Nanobody design against an EndoU domain-containing protein

The target is an EndoU domain-containing protein from Gammaproteobacteria, and the sequence shown may be only one domain of it.

Target sequence: MDPWGLFGCGPQAKQHILYGDSTGGGHMHPGMPGKTTFPVSWDAKKIISEVDDILNSPSTTWFAQKGNGGAFTKSGDVATWGAWEIRDGVQIRVVYQPGIGRVVTAFPDSGPIPTLSRAK

The site combines a loop and helix near the target's N terminus with several strands and their neighbouring loops, a surface rich in aromatic residues, glycine and proline. The binder is a 126-residue nanobody, numbered sequentially along its chain, and it starts without a reliable pose on the target.

Starting sequence: QVQLVESGGGLVQAGGSLRLSCAASGRTFSFDLMGWFRQAQGKEREFVATIDWSDGKTYYTNSVKGRFTISRDDATNTVYLQMNSLKPEDTAIYYCAAIVIRVKGRGRYLPIRHYWGQGTQVTVSS

A model of the two together, with the target as the first chain:
């Protein structure tokens, strides 16, 4: 646990990602029903460290999910960004709210990565 | 590199006021959002207030609206948090933060960097 409160998964994000809660989640093996799961060899520490590394890496490419690329929408709602990054053969999707520094969730996502062919 | 240095924290009685400052420095200094987060002992870090550097728009968490005001001084690359009508529940370490977005509007490529200060303690006694 990082006692400094810096960018990274907080306790609620860790619970959601690893074990799940009333809103979903539960991606650590064996996983909640219907959820993609990280490899069985990945324990809680490994999963969270990879998610936090994606969040803090200068090479991570972020895509606007809610909003048009700022930290807040025009209406003042918190924007949501997504990243798709491969770590040790696993494509991980991280969902992040930069305006308030909050990781919403992260999970293995083998779906297509967004491309520039759909933007400008 | 961007460095953030907070000041202005301290002990104050309930109902009192404090003004926090956060000076940003660095050789190639540019950011899109700057603001304040806080962390009370045993709790998660929470958003307090931010200012969008491009247009000066401000955003506040509900519990501080009407009591806290964020402002900026472009000449000194400094952001301020004026905290009025302080309550014991405002007691926390207050962190300055900056978010730099290198490339905008491309849809796929939004490189981002996060910078944090070291924090300044605010203690509000009853």
């Amino acid at each position: 646990m990082d006692p400094w409160g810096l960018f990274g998964c907080g306790p609620q994000a860790k619970q959601h990602i690893l074990y799940g809660d009333s809103t979903g989640g539960g991606h650590m093996h064996p996983g909640m029903p219907g959820k993609t799961t990280f490899p069985v060899s990945w324990d809680a520490k490994k999963i969270i460290s990879e998610v936090d590394d994606i969040l803090n890496s200068p090479s991570t490419t972020w895509f606007a999910q809610k909003g048009n690329g700022g930290a807040f929408t025009k209406s003042g709602d918190v924007a949501t960004w997504g990243a798709w990054e491969i770590r040790d053969g696993v494509q991980i999707r991280v969902v992040y709210q930069p305006g308030i520094g909050r990781v919403v969730t992260a999970f293995p996502d083998s779906g297509p990565i967004p491309t520039l062919s759909r933007a400008k | 590199q961007v460095q953030l240095v907070e000041s202005g924290g301290g002990l104050v009685q309930a109902g009192g006021s404090l003004r926090l400052s956060c000076a940003a420095s660095g050789r190639t200094f540019s950011f899109d959002l700057m603001g304040w987060f806080r962390q009370a002992q045993g709790k998660e870090r929470e958003f307090v207030a931010t200012i969008d550097w491009s247009d000066g728009k401000t955003y506040y968490t509900n519990s501080v609206k009407g009591r806290f005001t964020i402002s900026r001084d472009d000449a000194t690359n400094t952001v301020y948090l004026q905290m009025n009508s302080l309550k014991p529940e405002d007691t926390a370490i207050y962190y300055c933060a900056a978010i730099v977005i290198r490339v905008k509007g491309r849809g796929r490529y939004l490189p981002i960097r996060h910078y944090w200060g070291q924090g300044t303690q605010v203690t509000v006694s009853s």

All structures and binding outcomes here are computed predictions, and none is measured in an experiment. Each round mutates the incumbent, the best design so far, and is compared with it.

Round 1. Mutating H to N at position 114, in CDR3, leaves the design level with the incumbent. Neither the histidine version nor the smaller amide version settles into a dependable pose, so there are no contacts to compare. The starting design stays.

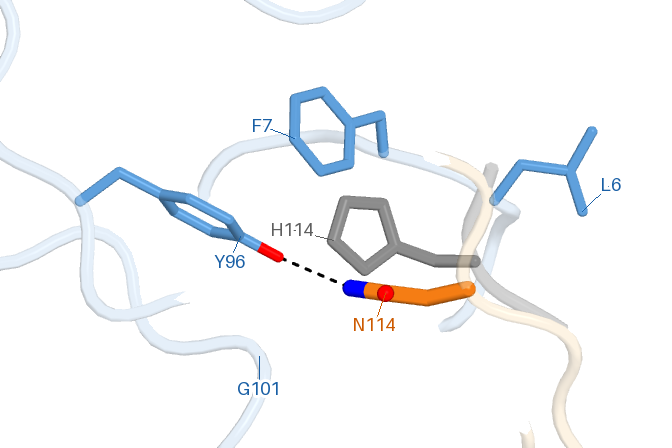
H to N at binder position 114, with the old binder laid onto the new pose, shows the old side chain in gray, the new one in orange and target L6, F7, Y96 and G101 in blue. Dashes in these pictures mark polar contacts in a single prediction; a bond that most other predictions lack is treated as absent in the text.

Round 2. With R to L at position 108 and H to V at position 114, both in CDR3, the design scores below the incumbent. Two polar side chains become hydrophobic, but the placement is uncertain before and after. Contacts cannot explain the decline, neither mutation can be singled out, and both are dropped.

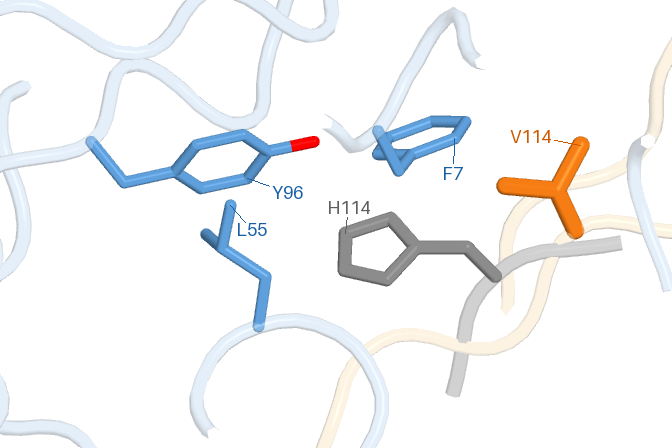
H to V at binder position 114 is shown with target F7, L55 and Y96.

Round 3. Changing R to E at position 108 makes no real difference to the prediction. Reversing this CDR3 charge still leaves the nanobody without a settled position on the target, and arginine is retained.

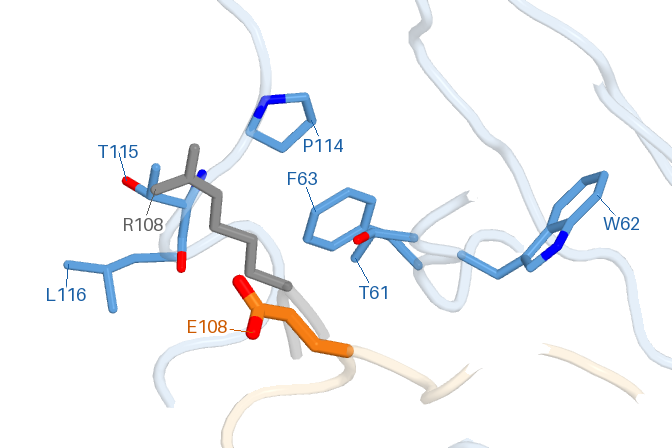
R to E at binder position 108 is shown with target T61, W62, F63 and L116.

Round 4. After L to A at position 110, in CDR3, the modelled interface improves greatly. A defined pose appears, in which binder A110 makes a backbone-to-backbone hydrogen bond with target W62 and rests against target W81. A likely reading is that the main chain must come close to the target's strand, which a methyl group allows and leucine's bulk obstructs. This design becomes the incumbent.

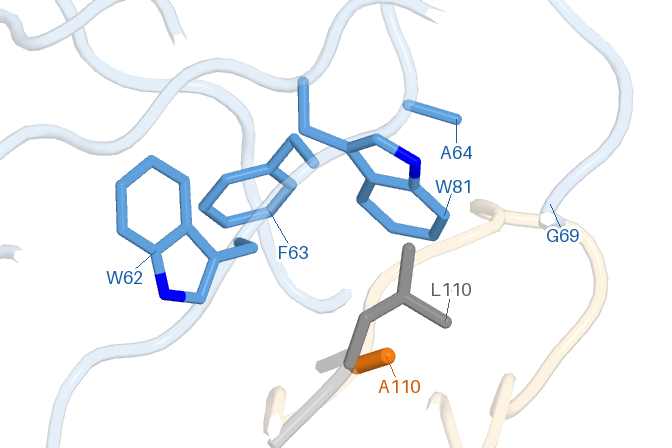
L to A at binder position 110 is shown with target W62, F63, A64 and W81.

Round 5. The mutation I to T at position 112, in CDR3, is expected to hurt badly. Isoleucine lies against target W62 and W81, whereas threonine keeps W81, loses W62 and hydrogen bonds to target Y96. The pose moves: binder L33, T50 and K104 gain contacts, while framework residues F37, E44 and R45 lose theirs with target G101, K14 and L6. The new hydrogen bond apparently cannot replace hydrophobic bulk in this aromatic patch, so isoleucine stays.

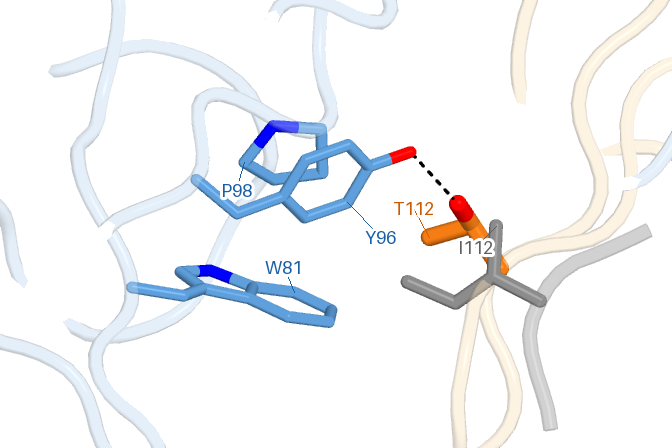
I to T at binder position 112, with the old binder laid onto the new pose, is shown with target W81, Y96 and P98.

Round 6. With D to K at position 32, in CDR1, the design scores far below the incumbent. Aspartate only grazes target G70, yet with lysine the pose is no longer trustworthy. The charge reversal or a change in loop shape may be responsible, but so light a contact does not explain the loss. Aspartate is kept.

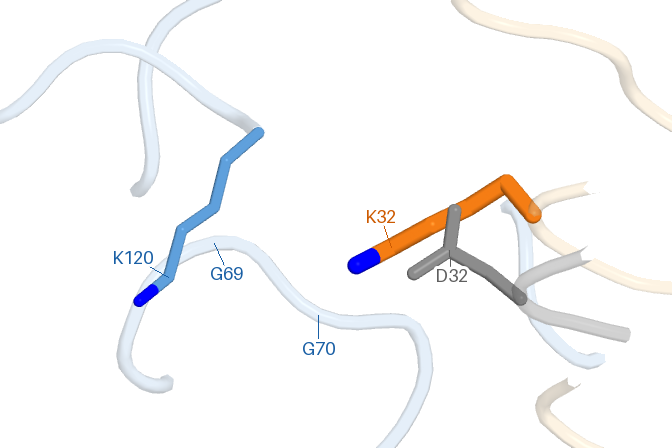
D to K at binder position 32 is shown with target G69, G70 and K120.

Round 7. When I changes to L at position 112, the modelled interface deteriorates sharply. Leucine keeps target W62 but trades W81 for Y96, and binder L33 gains a contact with target A71. The two side chains differ only in branching, so shape may matter in this design, although the modest contact changes hardly account for the size of the drop. The mutation is discarded.

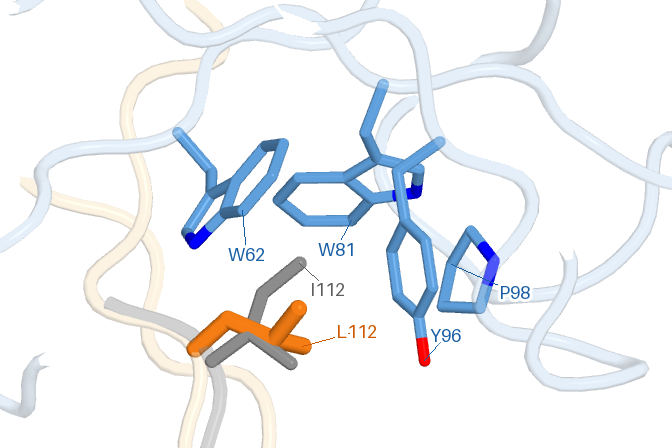
I to L at binder position 112 is shown with target W62, W81, Y96 and P98.

Round 8. Together, A to H at position 97 and A to M at position 110, both in CDR3, score far below the incumbent. Binder A97 sits against target F7, while histidine finds no lasting partner. Methionine loses the backbone bond to target W62 and the contact with W81, only brushing P58 and W62. As the pose shifts, binder T50 reaches target F72, but binder L33, E44 and R45 lose contacts. This fits a need for a small residue at 110, though the two mutations cannot be separated. Both alanines stay.

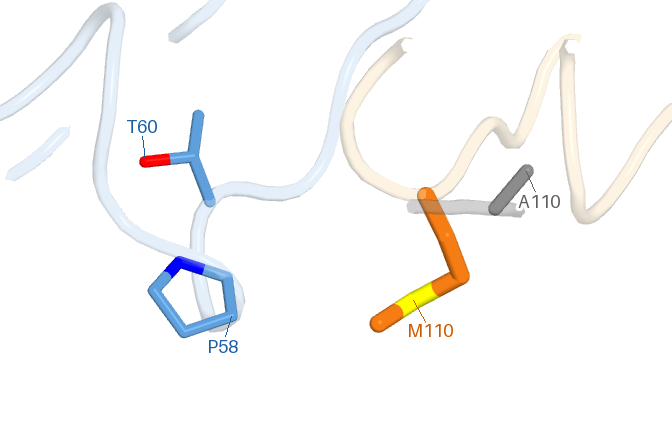
A to M at binder position 110, with the old binder laid onto the new pose, is shown with target P58 and T60.

Round 9. Replacing I with F at position 99, in CDR3, is expected to hurt a great deal. Isoleucine contacts target F7 and P98, but phenylalanine only skims P98. The nanobody repositions, with binder I101 moving from target G70 to P98, and binder L33 and I112 picking up target A71 and Y96. The rigid ring probably fits poorly in a space suited to an aliphatic side chain, and it is not kept.

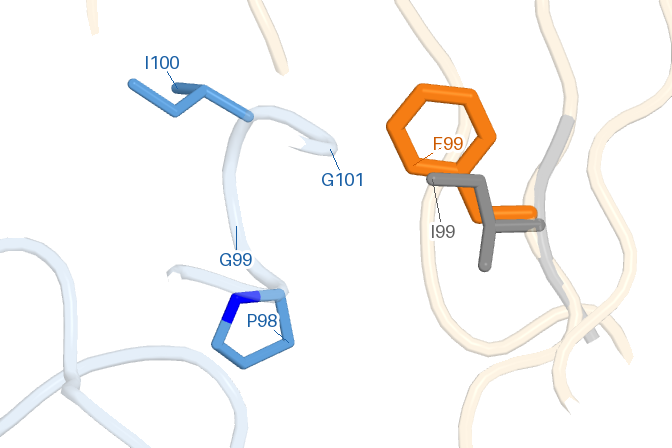
I to F at binder position 99, with the old binder laid onto the new pose, is shown with target P98, G99, I100 and G101.

Round 10. The design with L to Y at position 33, in CDR1, scores above the incumbent. Leucine touches target F72 and G99, while tyrosine lies against A71 and F72 and hydrogen bonds to the backbone of A71. A ring with a polar tip plausibly suits a loop that offers both an aromatic side chain and exposed main chain. Elsewhere, binder E44 exchanges its salt bridge to target K14 for contacts with G10 and Q12, including a hydrogen bond to the Q12 backbone. Binder R45 and T50 lose hydrogen bonds to the target's backbone. Y33 joins A110 in the incumbent.

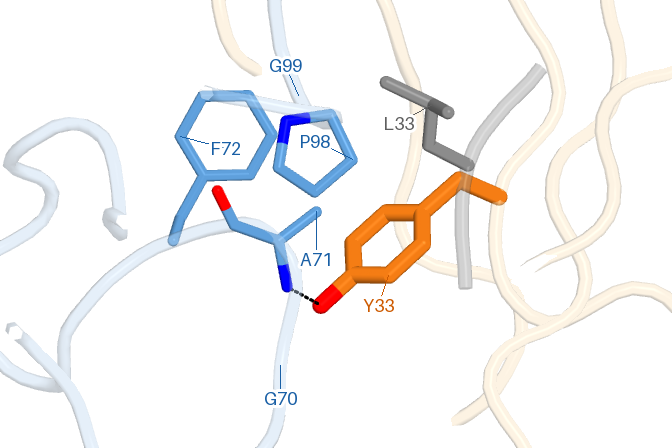
L to Y at binder position 33 is shown with target A71, F72 and G99.

Round 11. With I to L at position 99 and P to T at position 111, both in CDR3, the modelled interface improves. In the incumbent, binder I99 now only grazes target P98 and G99, whereas leucine sits properly against P98. Proline lightly touches target T60, and threonine is similarly peripheral, near P58 and T60. Closer packing at 99 or a freer backbone at 111 could contribute, but neither is tested alone. Both are carried forward.

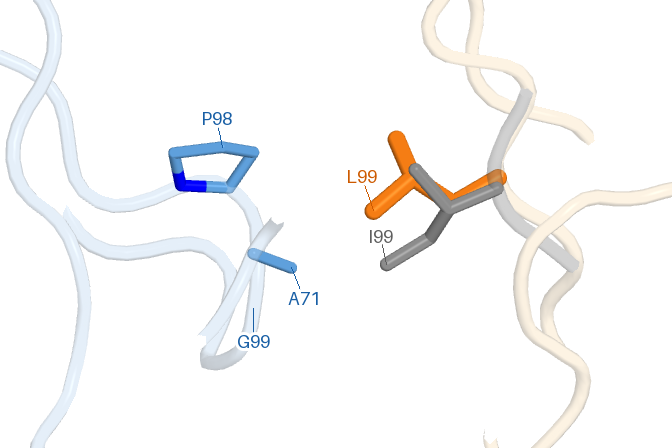
I to L at binder position 99 is shown with target A71, P98 and G99.

Round 12. Mutating Y to N at position 109, in CDR3, leaves the prediction essentially unchanged. Asparagine contacts target T61 and F63 just as tyrosine does, while binder K104 gains a hydrogen bond to target T61 and binder R108 a contact with target A64. The aromatic ring seems dispensable here, but with no gain the incumbent keeps it.

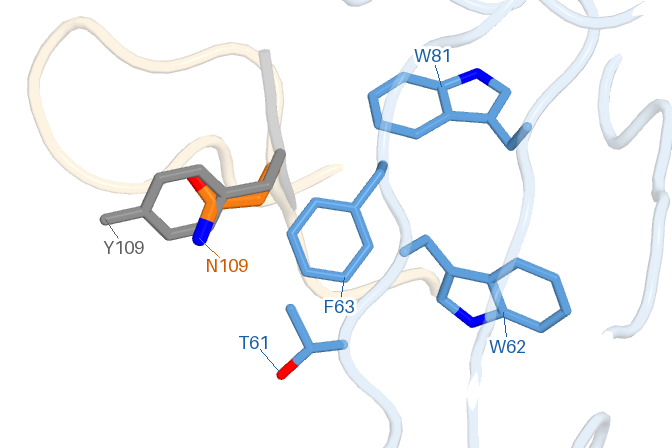
Y to N at binder position 109 is shown with target T61, W62, F63 and W81.

Round 13. The mutation R to L at position 108 is expected neither to help nor to hurt. Both residues make a backbone-to-backbone hydrogen bond with target A64, and leucine's added contacts with target S117 and R118 bring no evident benefit. The position probably works through its main chain, and arginine remains.

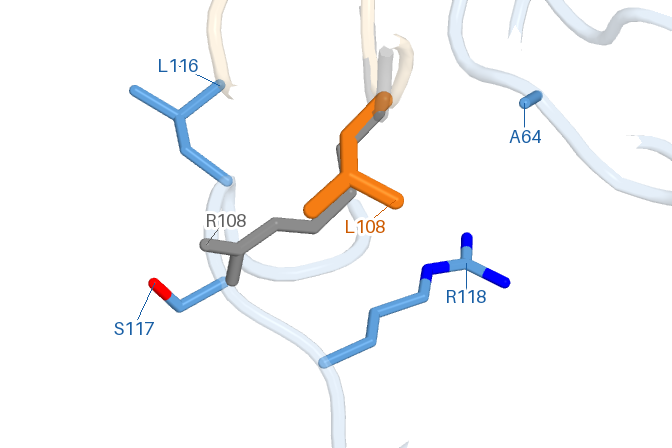
R to L at binder position 108 is shown with target A64, S117 and R118.

Round 14. With Y to D at position 33, the design scores below the incumbent. Aspartate loses the hydrogen bond to the backbone of target A71 and makes only glancing contact with A71 and F72. It is presumably too short and too polar to cover this loop. Like leucine, it lacks tyrosine's pairing of ring and hydroxyl, and Y33 stays.

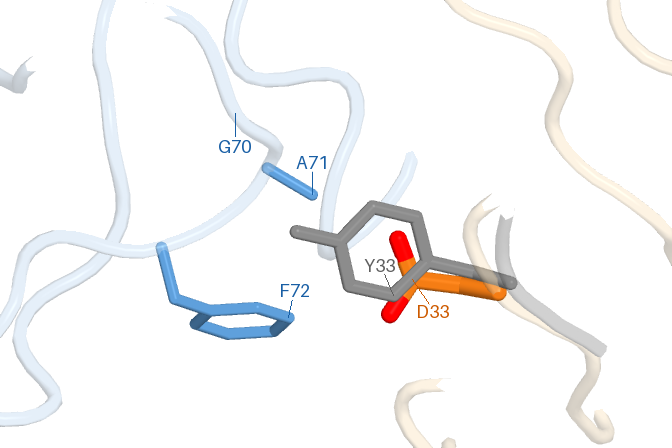
Y to D at binder position 33 is shown with target G70, A71 and F72.

Round 15. Changing I to L at position 112, now alongside Y33, L99 and T111, gives a design on a par with the incumbent. Leucine again trades target W81 for Y96, keeping W62 and P98, and binder R45 gains a contact with target L6. The same mutation is very costly in round 7, so losing W81 cannot be the whole explanation there, and the intervening mutations may make the interface more forgiving. Isoleucine is retained.

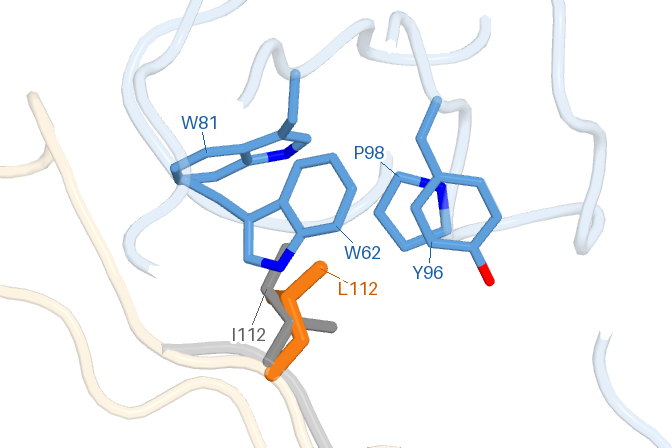
I to L at binder position 112 is shown with target W62, W81, Y96 and P98.

The best design overall comes from round 11 and carries L to Y at position 33, I to L at position 99, L to A at position 110 and P to T at position 111. It scores far above the start, and its interface is predicted with confidence.

Final sequence: QVQLVESGGGLVQAGGSLRLSCAASGRTFSFDYMGWFRQAQGKEREFVATIDWSDGKTYYTNSVKGRFTISRDDATNTVYLQMNSLKPEDTAIYYCAALVIRVKGRGRYATIRHYWGQGTQVTVSS

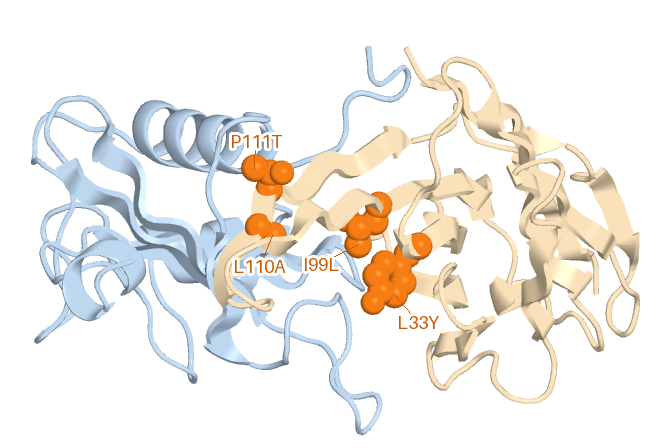
The whole final complex is shown with the target in pale blue, the binder in pale orange and the side chains that differ from the start as orange spheres.

The predictions favor a CDR3 that runs close along the target's strand, with binder positions 108 and 110 hydrogen bonding through their backbones to target A64 and W62. Position 110 does best as a small alanine, while 108 and 109 tolerate other side chains. Position 112 prefers hydrophobic bulk against target W62, W81 and P98, with isoleucine the safer choice. Position 99 suits an aliphatic residue against target P98, and position 33 suits tyrosine against target A71 and F72.

The rest of the modelled interface is largely hydrophobic and aromatic, and little of it is probed by mutation in a settled pose. Binder H114 meets target F7, Y96 and P98, and binder I101 and V103 cover the target's G69 to A71 loop. Binder T50 and Y59 contact target F72, binder F37 and F47 meet target I100, and binder R45, Y95 and W116 surround target W4. The predictions disfavor bulk at binder position 110, phenylalanine at 99, threonine at 112, aspartate at 33 and lysine at 32.